# Reshaping a nanobody against an Enterococcus PTS subunit IIA

The target is the Enterococcus PTS lactose/cellobiose transporter subunit IIA: MNQEQLEAVMGLIIHSGNAKSDAMEAISAAKNSDFKQAKERMKSAEAAIVEAHHAQTTMLTNEAQGIAAEITLLTIHSQDHLMTAIAFCDLAKEIIAIHQRIE

The starting nanobody: QVKLQQSGGGLVQPGGSLRLSCAASESISNFDLMGWYRQAPGNQRELVATILRAGLTAYADSVKGRFTISRDNAKNTVYLQMNNLEPGDTAVYYCNLVLFPRGGRAKYYWGQGTQVTVSS

The predicted pose of the binder on its target:
């Protein structure tokens, strides 16, 4: 991979990882009835998803212009990180909502 | 705190080989990303090779087929095997470990750097 492609792939993995970590912290806060902190952590998780999406958009734009990235297990894995982070954040919101109702 | 100790650099002739080592003060199986960067004088630091927790690897085009990243979890050490070295490989090499903690942003740990000089 060239440096731009490596950086995009690493950015996908890193920002998706940050999103999952923040969402886990939000769930932990909700378990302790700290719903203000849970909301703050989810806001940070969503911001990290936006950053990961920017890295994916760069890769998609380059491919549409004929500058396709090398497809490897690593590039596929980076997409899995983004997709699982999005799903995890959506589920984390539901888990927080459940904790709010059972208070 | 995690500390990284690098070794294995030095002076080598073109076509030669070196193996860089990066020993961590705790288990490397806990880290999500491990990698090697290099910085030649006057240049930006560039990613050379990376290995993920799952064992997937990627390489910069400039080193593909010549360099191999590996790890030994029992020794808490990440390696870079460098074969068929060229003068353009002359740089300071840095190891990097990345951890995604459950309660925070990614944490980056850097080794102290190891000089590699490829000269006749």
């Amino acid at each position: 991979m060239n440096q731009e492609q490596l950086e995009a792939v690493m950015g996908l993995i890193i920002h998706s990882g940050n999103a999952k970590s923040d969402a886990m912290e939000a769930i932990s806060a909700a378990k302790n009835s700290d719903f203000k902190q849970a909301k703050e952590r989810m806001k940070s998780a969503e911001a990290a998803i936006v950053e990961a999406h920017h890295a994916q958009t760069t890769m998609l734009t380059n491919e549409a212009q004929g500058i396709a990235a090398e497809i490897t297990l690593l590039t596929i894995h980076s997409q899995d990180h983004l997709m699982t982070a999005i799903a995890f954040c959506d589920l984390a919101k539901e888990i927080i909502a459940i904790h709010q109702r059972i208070e | 705190q995690v500390k990284l100790q690098q070794s294995g650099g030095g002076l080598v002739q073109p076509g030669g080989s070196l193996r860089l080592s990066c020993a961590a003060s705790e288990s490397i199986s806990n880290f999500d990303l491990m990698g090697w960067y290099r910085q030649a004088p006057g240049n930006q630091r560039e990613l050379v090779a990376t290995i993920l927790r799952a064992g997937l690897t990627a390489y910069a085009d400039s080193v593909k087929g010549r360099f191999t990243i590996s790890r030994d979890n029992a020794k808490n050490t990440v390696y870079l095997q460098m074969n068929n070295l060229e003068p353009g490989d002359t740089a300071v090499y840095y190891c990097n470990l990345v951890l995604f903690p459950r309660g925070g942003r990614a944490k980056y740990y850097w080794g102290q750097g190891t000089q590699v000089t490829v000269s006749s």

The site is mostly helical. Target residues M10, I13, I14, L73 and L74 form a hydrophobic surface bordered by H77. The nanobody's CDR3 loop reaches the target's polar N18, S21 and D22, while its framework and CDR2 meet the target's N-terminus. Numbering is sequential along each chain, not an antibody scheme.

All structures and binding changes here are computed, not measured in a laboratory. Each step replaces nanobody residues in the working design, the best one so far.

## 1. L33M

Q: In CDR1, L33 rests against the target's M10, I13 and I14. What does methionine do here?

A: Predicted affinity is essentially unchanged, and leucine stays. M33 touches M10 and I14 but no longer I13, suggesting that this patch accepts either hydrophobic side chain.

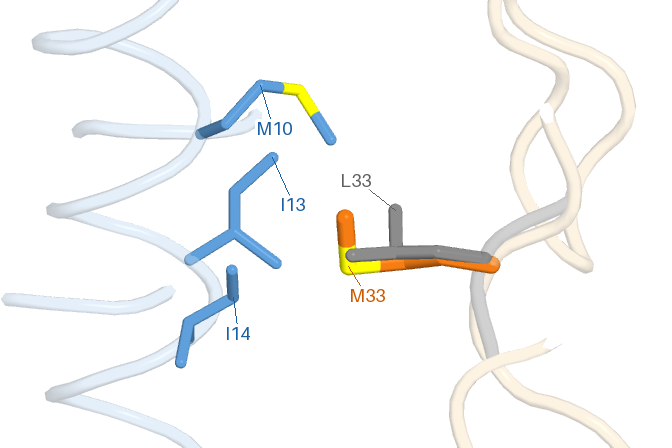
L33M beside M10, I13 and I14, with the old side chain gray, the new one orange and target residues blue. In every panel, a dashed line is a polar contact in that particular model; the description keeps to bonds found in a majority of the models.

## 2. Y59L and R105K

Q: Y59 in CDR2 shares a backbone hydrogen bond with target M1. R105 in CDR3 touches target N18, forms a salt bridge with D22 and hydrogen-bonds to the S44 backbone. How do leucine and lysine fare?

A: The variant ranks far lower and is dropped. It cannot be placed reliably on the target, so its contacts are unknown. Lysine keeps the charge but lacks arginine's broad hydrogen-bonding group, which may matter, though either replacement could be responsible.

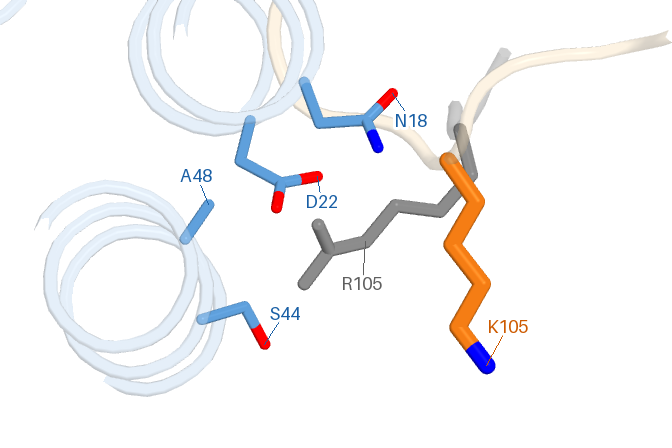
R105K laid onto the earlier design's pose, near target N18, D22, S44 and A48.

## 3. P101N

Q: The backbone of P101 in CDR3 hydrogen-bonds to target S21. What happens with asparagine?

A: Predicted affinity decreases, so proline remains. No dependable binding arrangement emerges. Proline's ring restricts the backbone and may help hold the loop in a shape that suits the target helix.

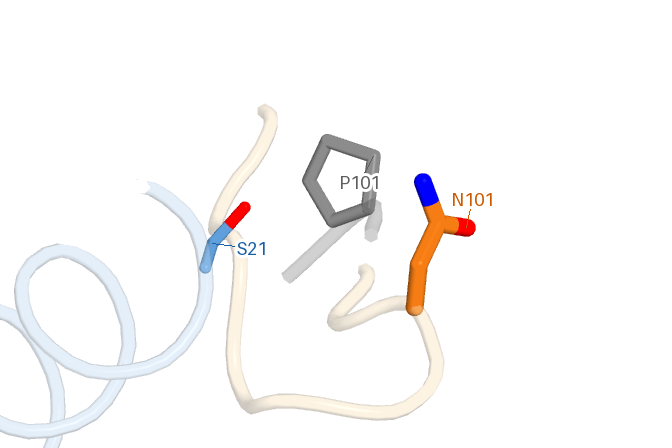
P101N with target S21.

## 4. F100N

Q: F100 in CDR3 lies against target I13, I14 and G17. What follows when its ring gives way to a small amide?

A: The predicted effect is strongly positive, and F100N enters the working design. N100 still touches G17 and hydrogen-bonds to N18 and the I14 backbone. A compact polar group seems to suit this boundary between hydrophobic and polar surfaces. Elsewhere, nanobody E46 meets target Q3, and nanobody K64 loses its salt bridge to target E70.

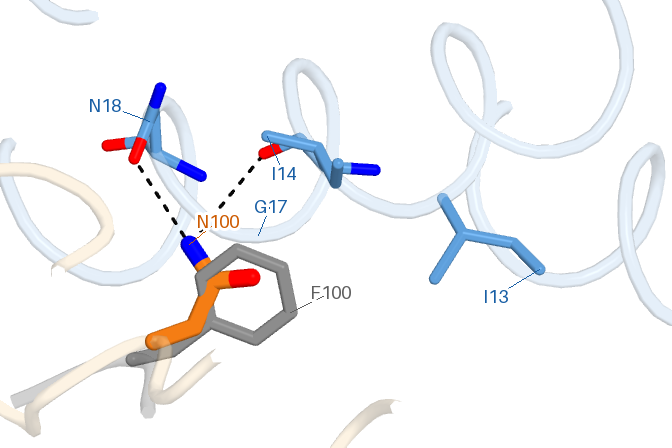
F100N among target I13, I14, G17 and N18.

## 5. Y59K and P101T

Q: Y59 and P101 hydrogen-bond through their backbones to target M1 and S21, respectively. What do lysine and threonine change?

A: The pair ranks lower and is not kept. Both bonds survive and nanobody R102 reaches target M24, but nanobody G104 loses a backbone hydrogen bond to target E25. Removing proline may again disturb the loop, although Y59K could contribute.

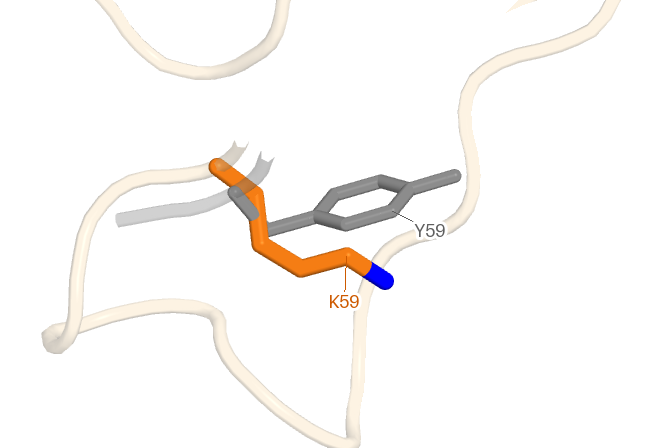
Y59K, with no target residue near enough to be drawn.

## 6. L52I and R102W

Q: L52 in CDR2 currently contacts target I13 and L74, while the backbone of R102 in CDR3 bonds to target S21. How do isoleucine and tryptophan compare?

A: The variant ranks about level, leaving the working design unchanged. I52 touches L74 and H77, and W102 spreads over target K20, M24 and F88. Nanobody A58 also meets target M1, and the K64 salt bridge returns. Added contacts need not increase predicted affinity.

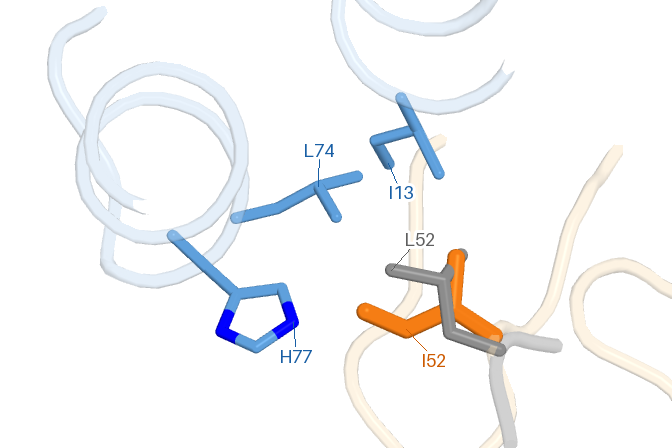
L52I beside target I13, L74 and H77.

## 7. A54V and G103S

Q: A54 in CDR2 has no consistent target contact, and G103 in CDR3 makes a backbone hydrogen bond to target S21. What comes of enlarging both?

A: Predicted affinity increases, and both replacements are carried forward. V54 reaches target H77, while S103 hydrogen-bonds to target E25. Valine's extra carbons and serine's hydroxyl plausibly suit these neighbours, but their contributions cannot be separated.

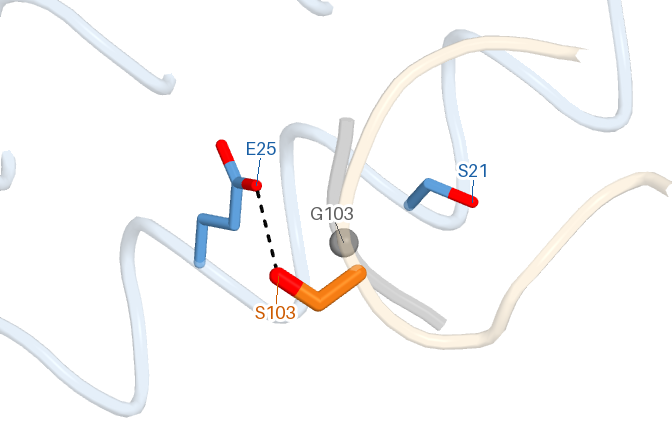
G103S with target S21 and E25.

## 8. L56V and S103T

Q: L56 in CDR2 sits against target L73, L74 and H77, and S103 bonds to target E25. What is the effect of two beta-branched replacements?

A: The predicted effect is negative, so neither is adopted. The shorter V56 keeps L73 and L74 but misses H77, and T103 touches E25 without the hydrogen bond. Either loss could explain the decline.

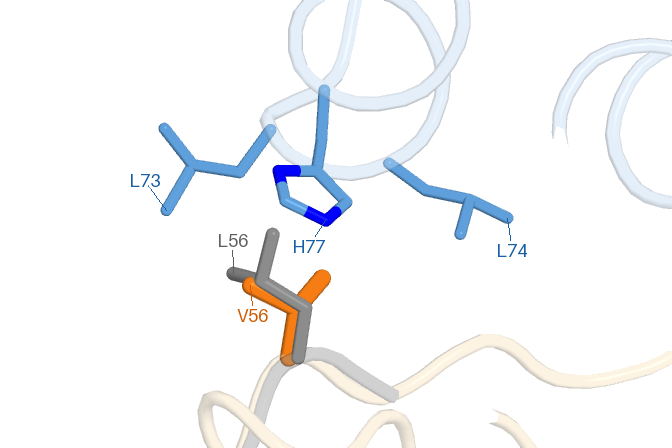
L56V against target L73, L74 and H77.

## 9. R102H and A106L

Q: In CDR3, R102 now touches target M24, and the A106 backbone bonds to target N18. How does the design respond to histidine and leucine?

A: Predicted affinity decreases sharply, and the pair is discarded. The modelled complex is too uncertain to show contacts. Leucine might crowd the backbone's approach to N18, but histidine's role is unresolved.

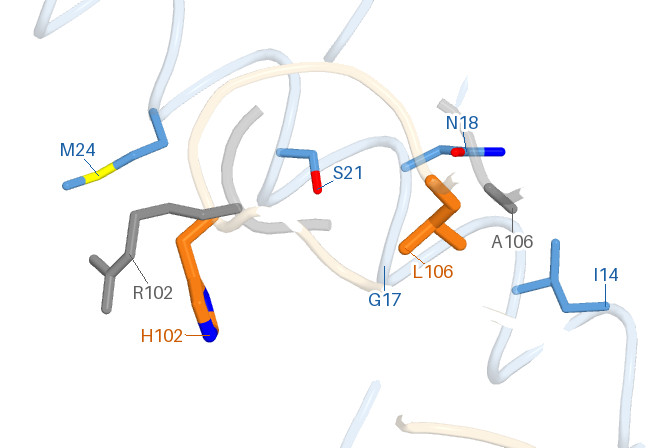
A106L and R102H with target I14, G17, N18, S21 and M24.

## 10. V98D

Q: V98 in CDR3 leans on target I14. What does aspartate do in its place?

A: It ranks far lower, and valine stays. No reliable placement is found. A likely reason is the cost of stripping water from a charged group beside a hydrophobic side chain.

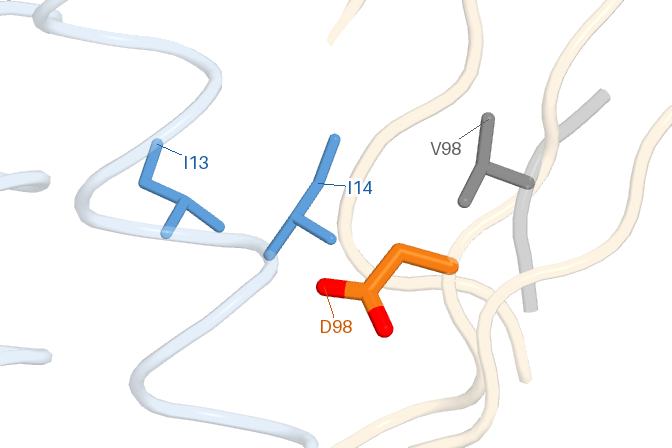
V98D near target I13 and I14.

## 11. V98E and R105L

Q: V98 contacts target I14, while R105 touches target N18 and pairs with D22. What if the first gains a charge and the second loses one?

A: The predicted effect is strongly negative, and the working design stands. The variant's contacts are uncertain. Glutamate may repeat aspartate's mismatch, and leucine cannot form the salt bridge, so both are suspects.

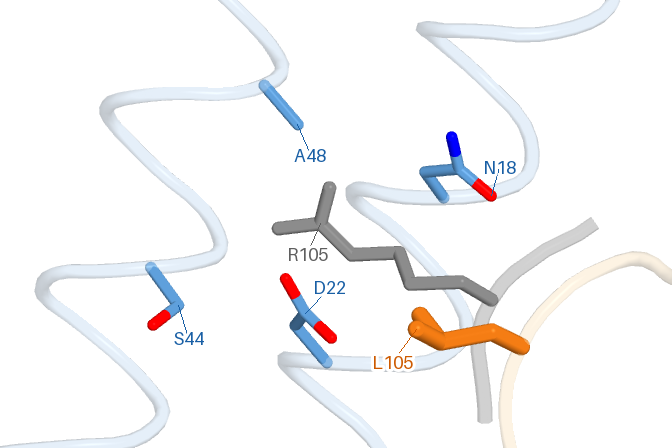
R105L overlaid on the earlier design's pose, with target N18, D22, S44 and A48.

## 12. L56Y and S103P

Q: L56 contacts target L73, L74 and H77, and S103 hydrogen-bonds to target E25. Where do tyrosine and proline leave the design?

A: It ranks much lower, and both are set aside. Y56 keeps the same neighbours, P103 touches E25 without bonding, and nanobody R102 comes near the similarly charged target K20. The lost bond, repulsion or tyrosine's bulk could each contribute.

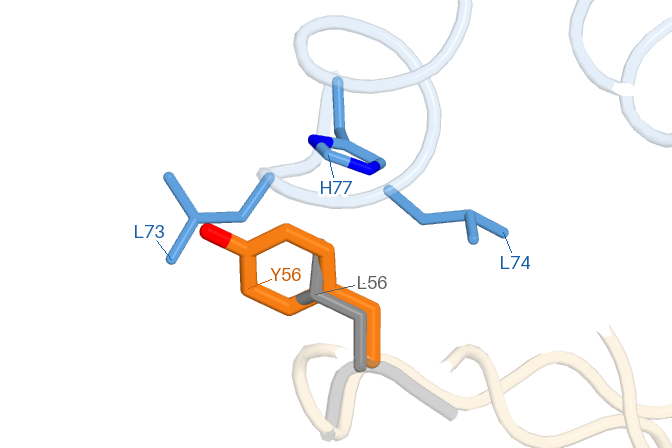
L56Y beside target L73, L74 and H77.

## 13. N100F

Q: N100 touches target G17 and bonds to the I14 backbone. How does the original phenylalanine behave in the current loop?

A: Predicted affinity decreases greatly, so asparagine is retained. F100 contacts I13, I14 and G17 without the hydrogen bond. Nanobody L52 loses touch with I13, as do nanobody V98 and Y108 with I14, suggesting that the ring displaces its neighbours.

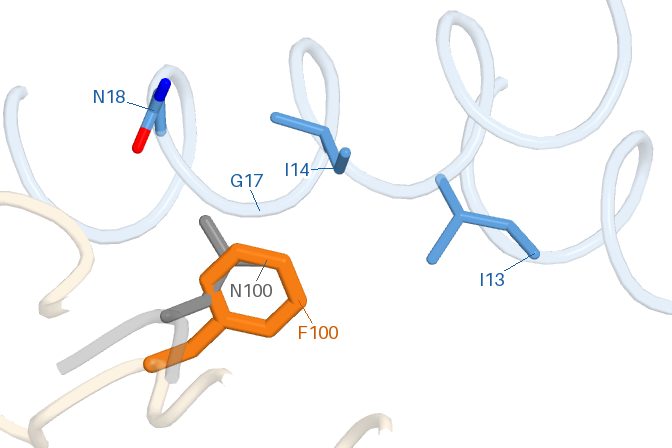
N100F among target I13, I14, G17 and N18.

## 14. L52V and A58G

Q: In CDR2, L52 now contacts target I13, L74 and H77, while A58 only grazes target M1, L6 and L74. What does trimming both do?

A: The variant ranks higher and becomes the working design. V52 keeps L74 and H77, and G58 brushes L6 and L74. The contacts do not explain the gain; perhaps smaller residues let CDR2 settle more comfortably.

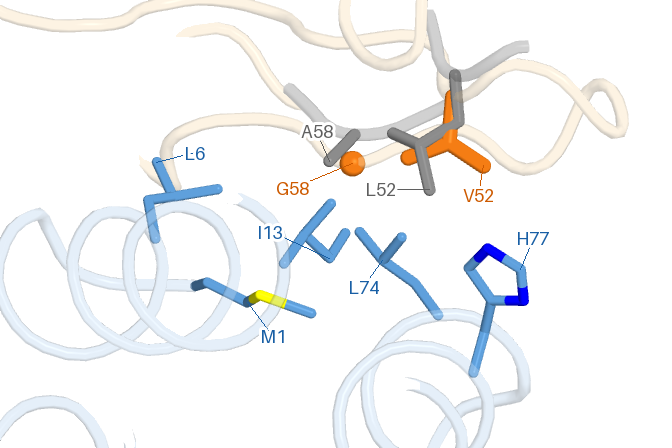
L52V and A58G with target M1, L6, I13, L74 and H77.

## 15. Y59R and N100Y

Q: Y59 bonds to the backbone of target M1. N100 touches target G17 and bonds to N18 and the I14 backbone. What do arginine and tyrosine bring?

A: The predicted effect is large and negative, and neither is kept. R59 preserves its backbone bond, while Y100 meets I13 and G17 without asparagine's hydrogen bonds. Nanobody V98 loses I14, and S103 its bond to target E25. This fits a poor tolerance for rings at position 100, though Y59R may share responsibility.

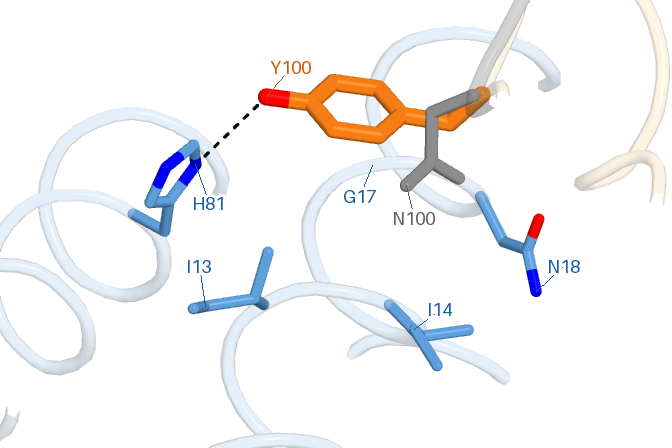
N100Y with target I13, I14, G17, N18 and H81.

## 16. V52W

Q: V52 rests on target L74 and H77. How does tryptophan compare?

A: It ranks far lower, so valine remains. W52 touches target I13 and L74 but not H77, which nanobody V54 also loses. The large ring probably shifts CDR2 out of position.

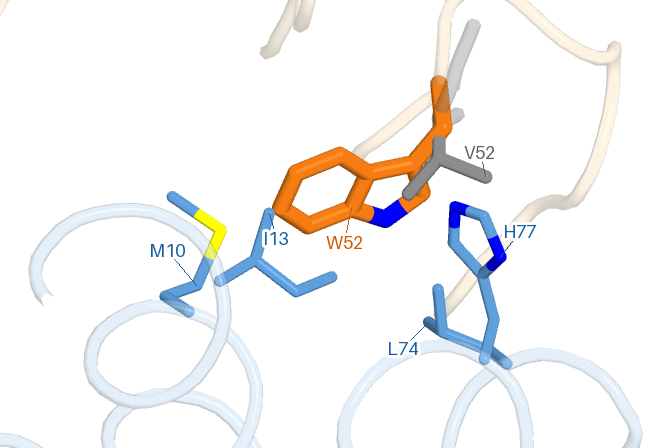
V52W near target M10, I13, L74 and H77.

## The final design and what this target wants

The best design carries L52V, A54V, A58G, F100N and G103S. It ranks far higher than the start, with a confidently predicted interface.

Its sequence: QVKLQQSGGGLVQPGGSLRLSCAASESISNFDLMGWYRQAPGNQRELVATIVRVGLTGYADSVKGRFTISRDNAKNTVYLQMNNLEPGDTAVYYCNLVLNPRSGRAKYYWGQGTQVTVSS

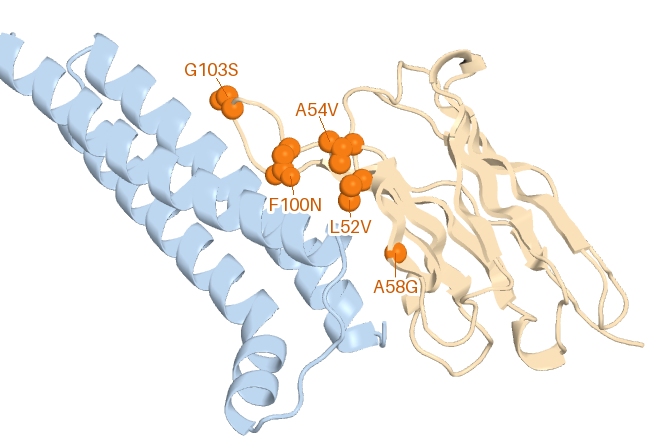
The final complex, with the target pale blue, the nanobody pale orange and side chains that differ from the start as orange spheres.

On the target's hydrophobic surface, the predictions favor modest aliphatic side chains. Nanobody L33, L47 and V98 cover the region around target M10 and I14, and methionine is tolerated at 33. Nanobody V52, V54 and L56 gather around target L74 and H77, with glycine at 58. Nanobody Y59 and D61 hold the target's N-terminus, largely through backbone hydrogen bonds.

Along the polar stretch, the predictions favor hydrogen bonding from CDR3. Asparagine at 100 has the clearest support, having been tested alone in both directions. The preferred loop also has proline at 101, serine at 103 for target E25 and arginine at 105 for target D22, while the backbones of G104 and A106 bond to the same helix. Support for the side chains at 103, 105 and 106 comes only from paired replacements.

The predictions argue against aromatic rings at nanobody position 100, tryptophan at 52, acidic residues at 98 and the loss of P101. Overall, they favor matching local size and polarity over simply adding contact.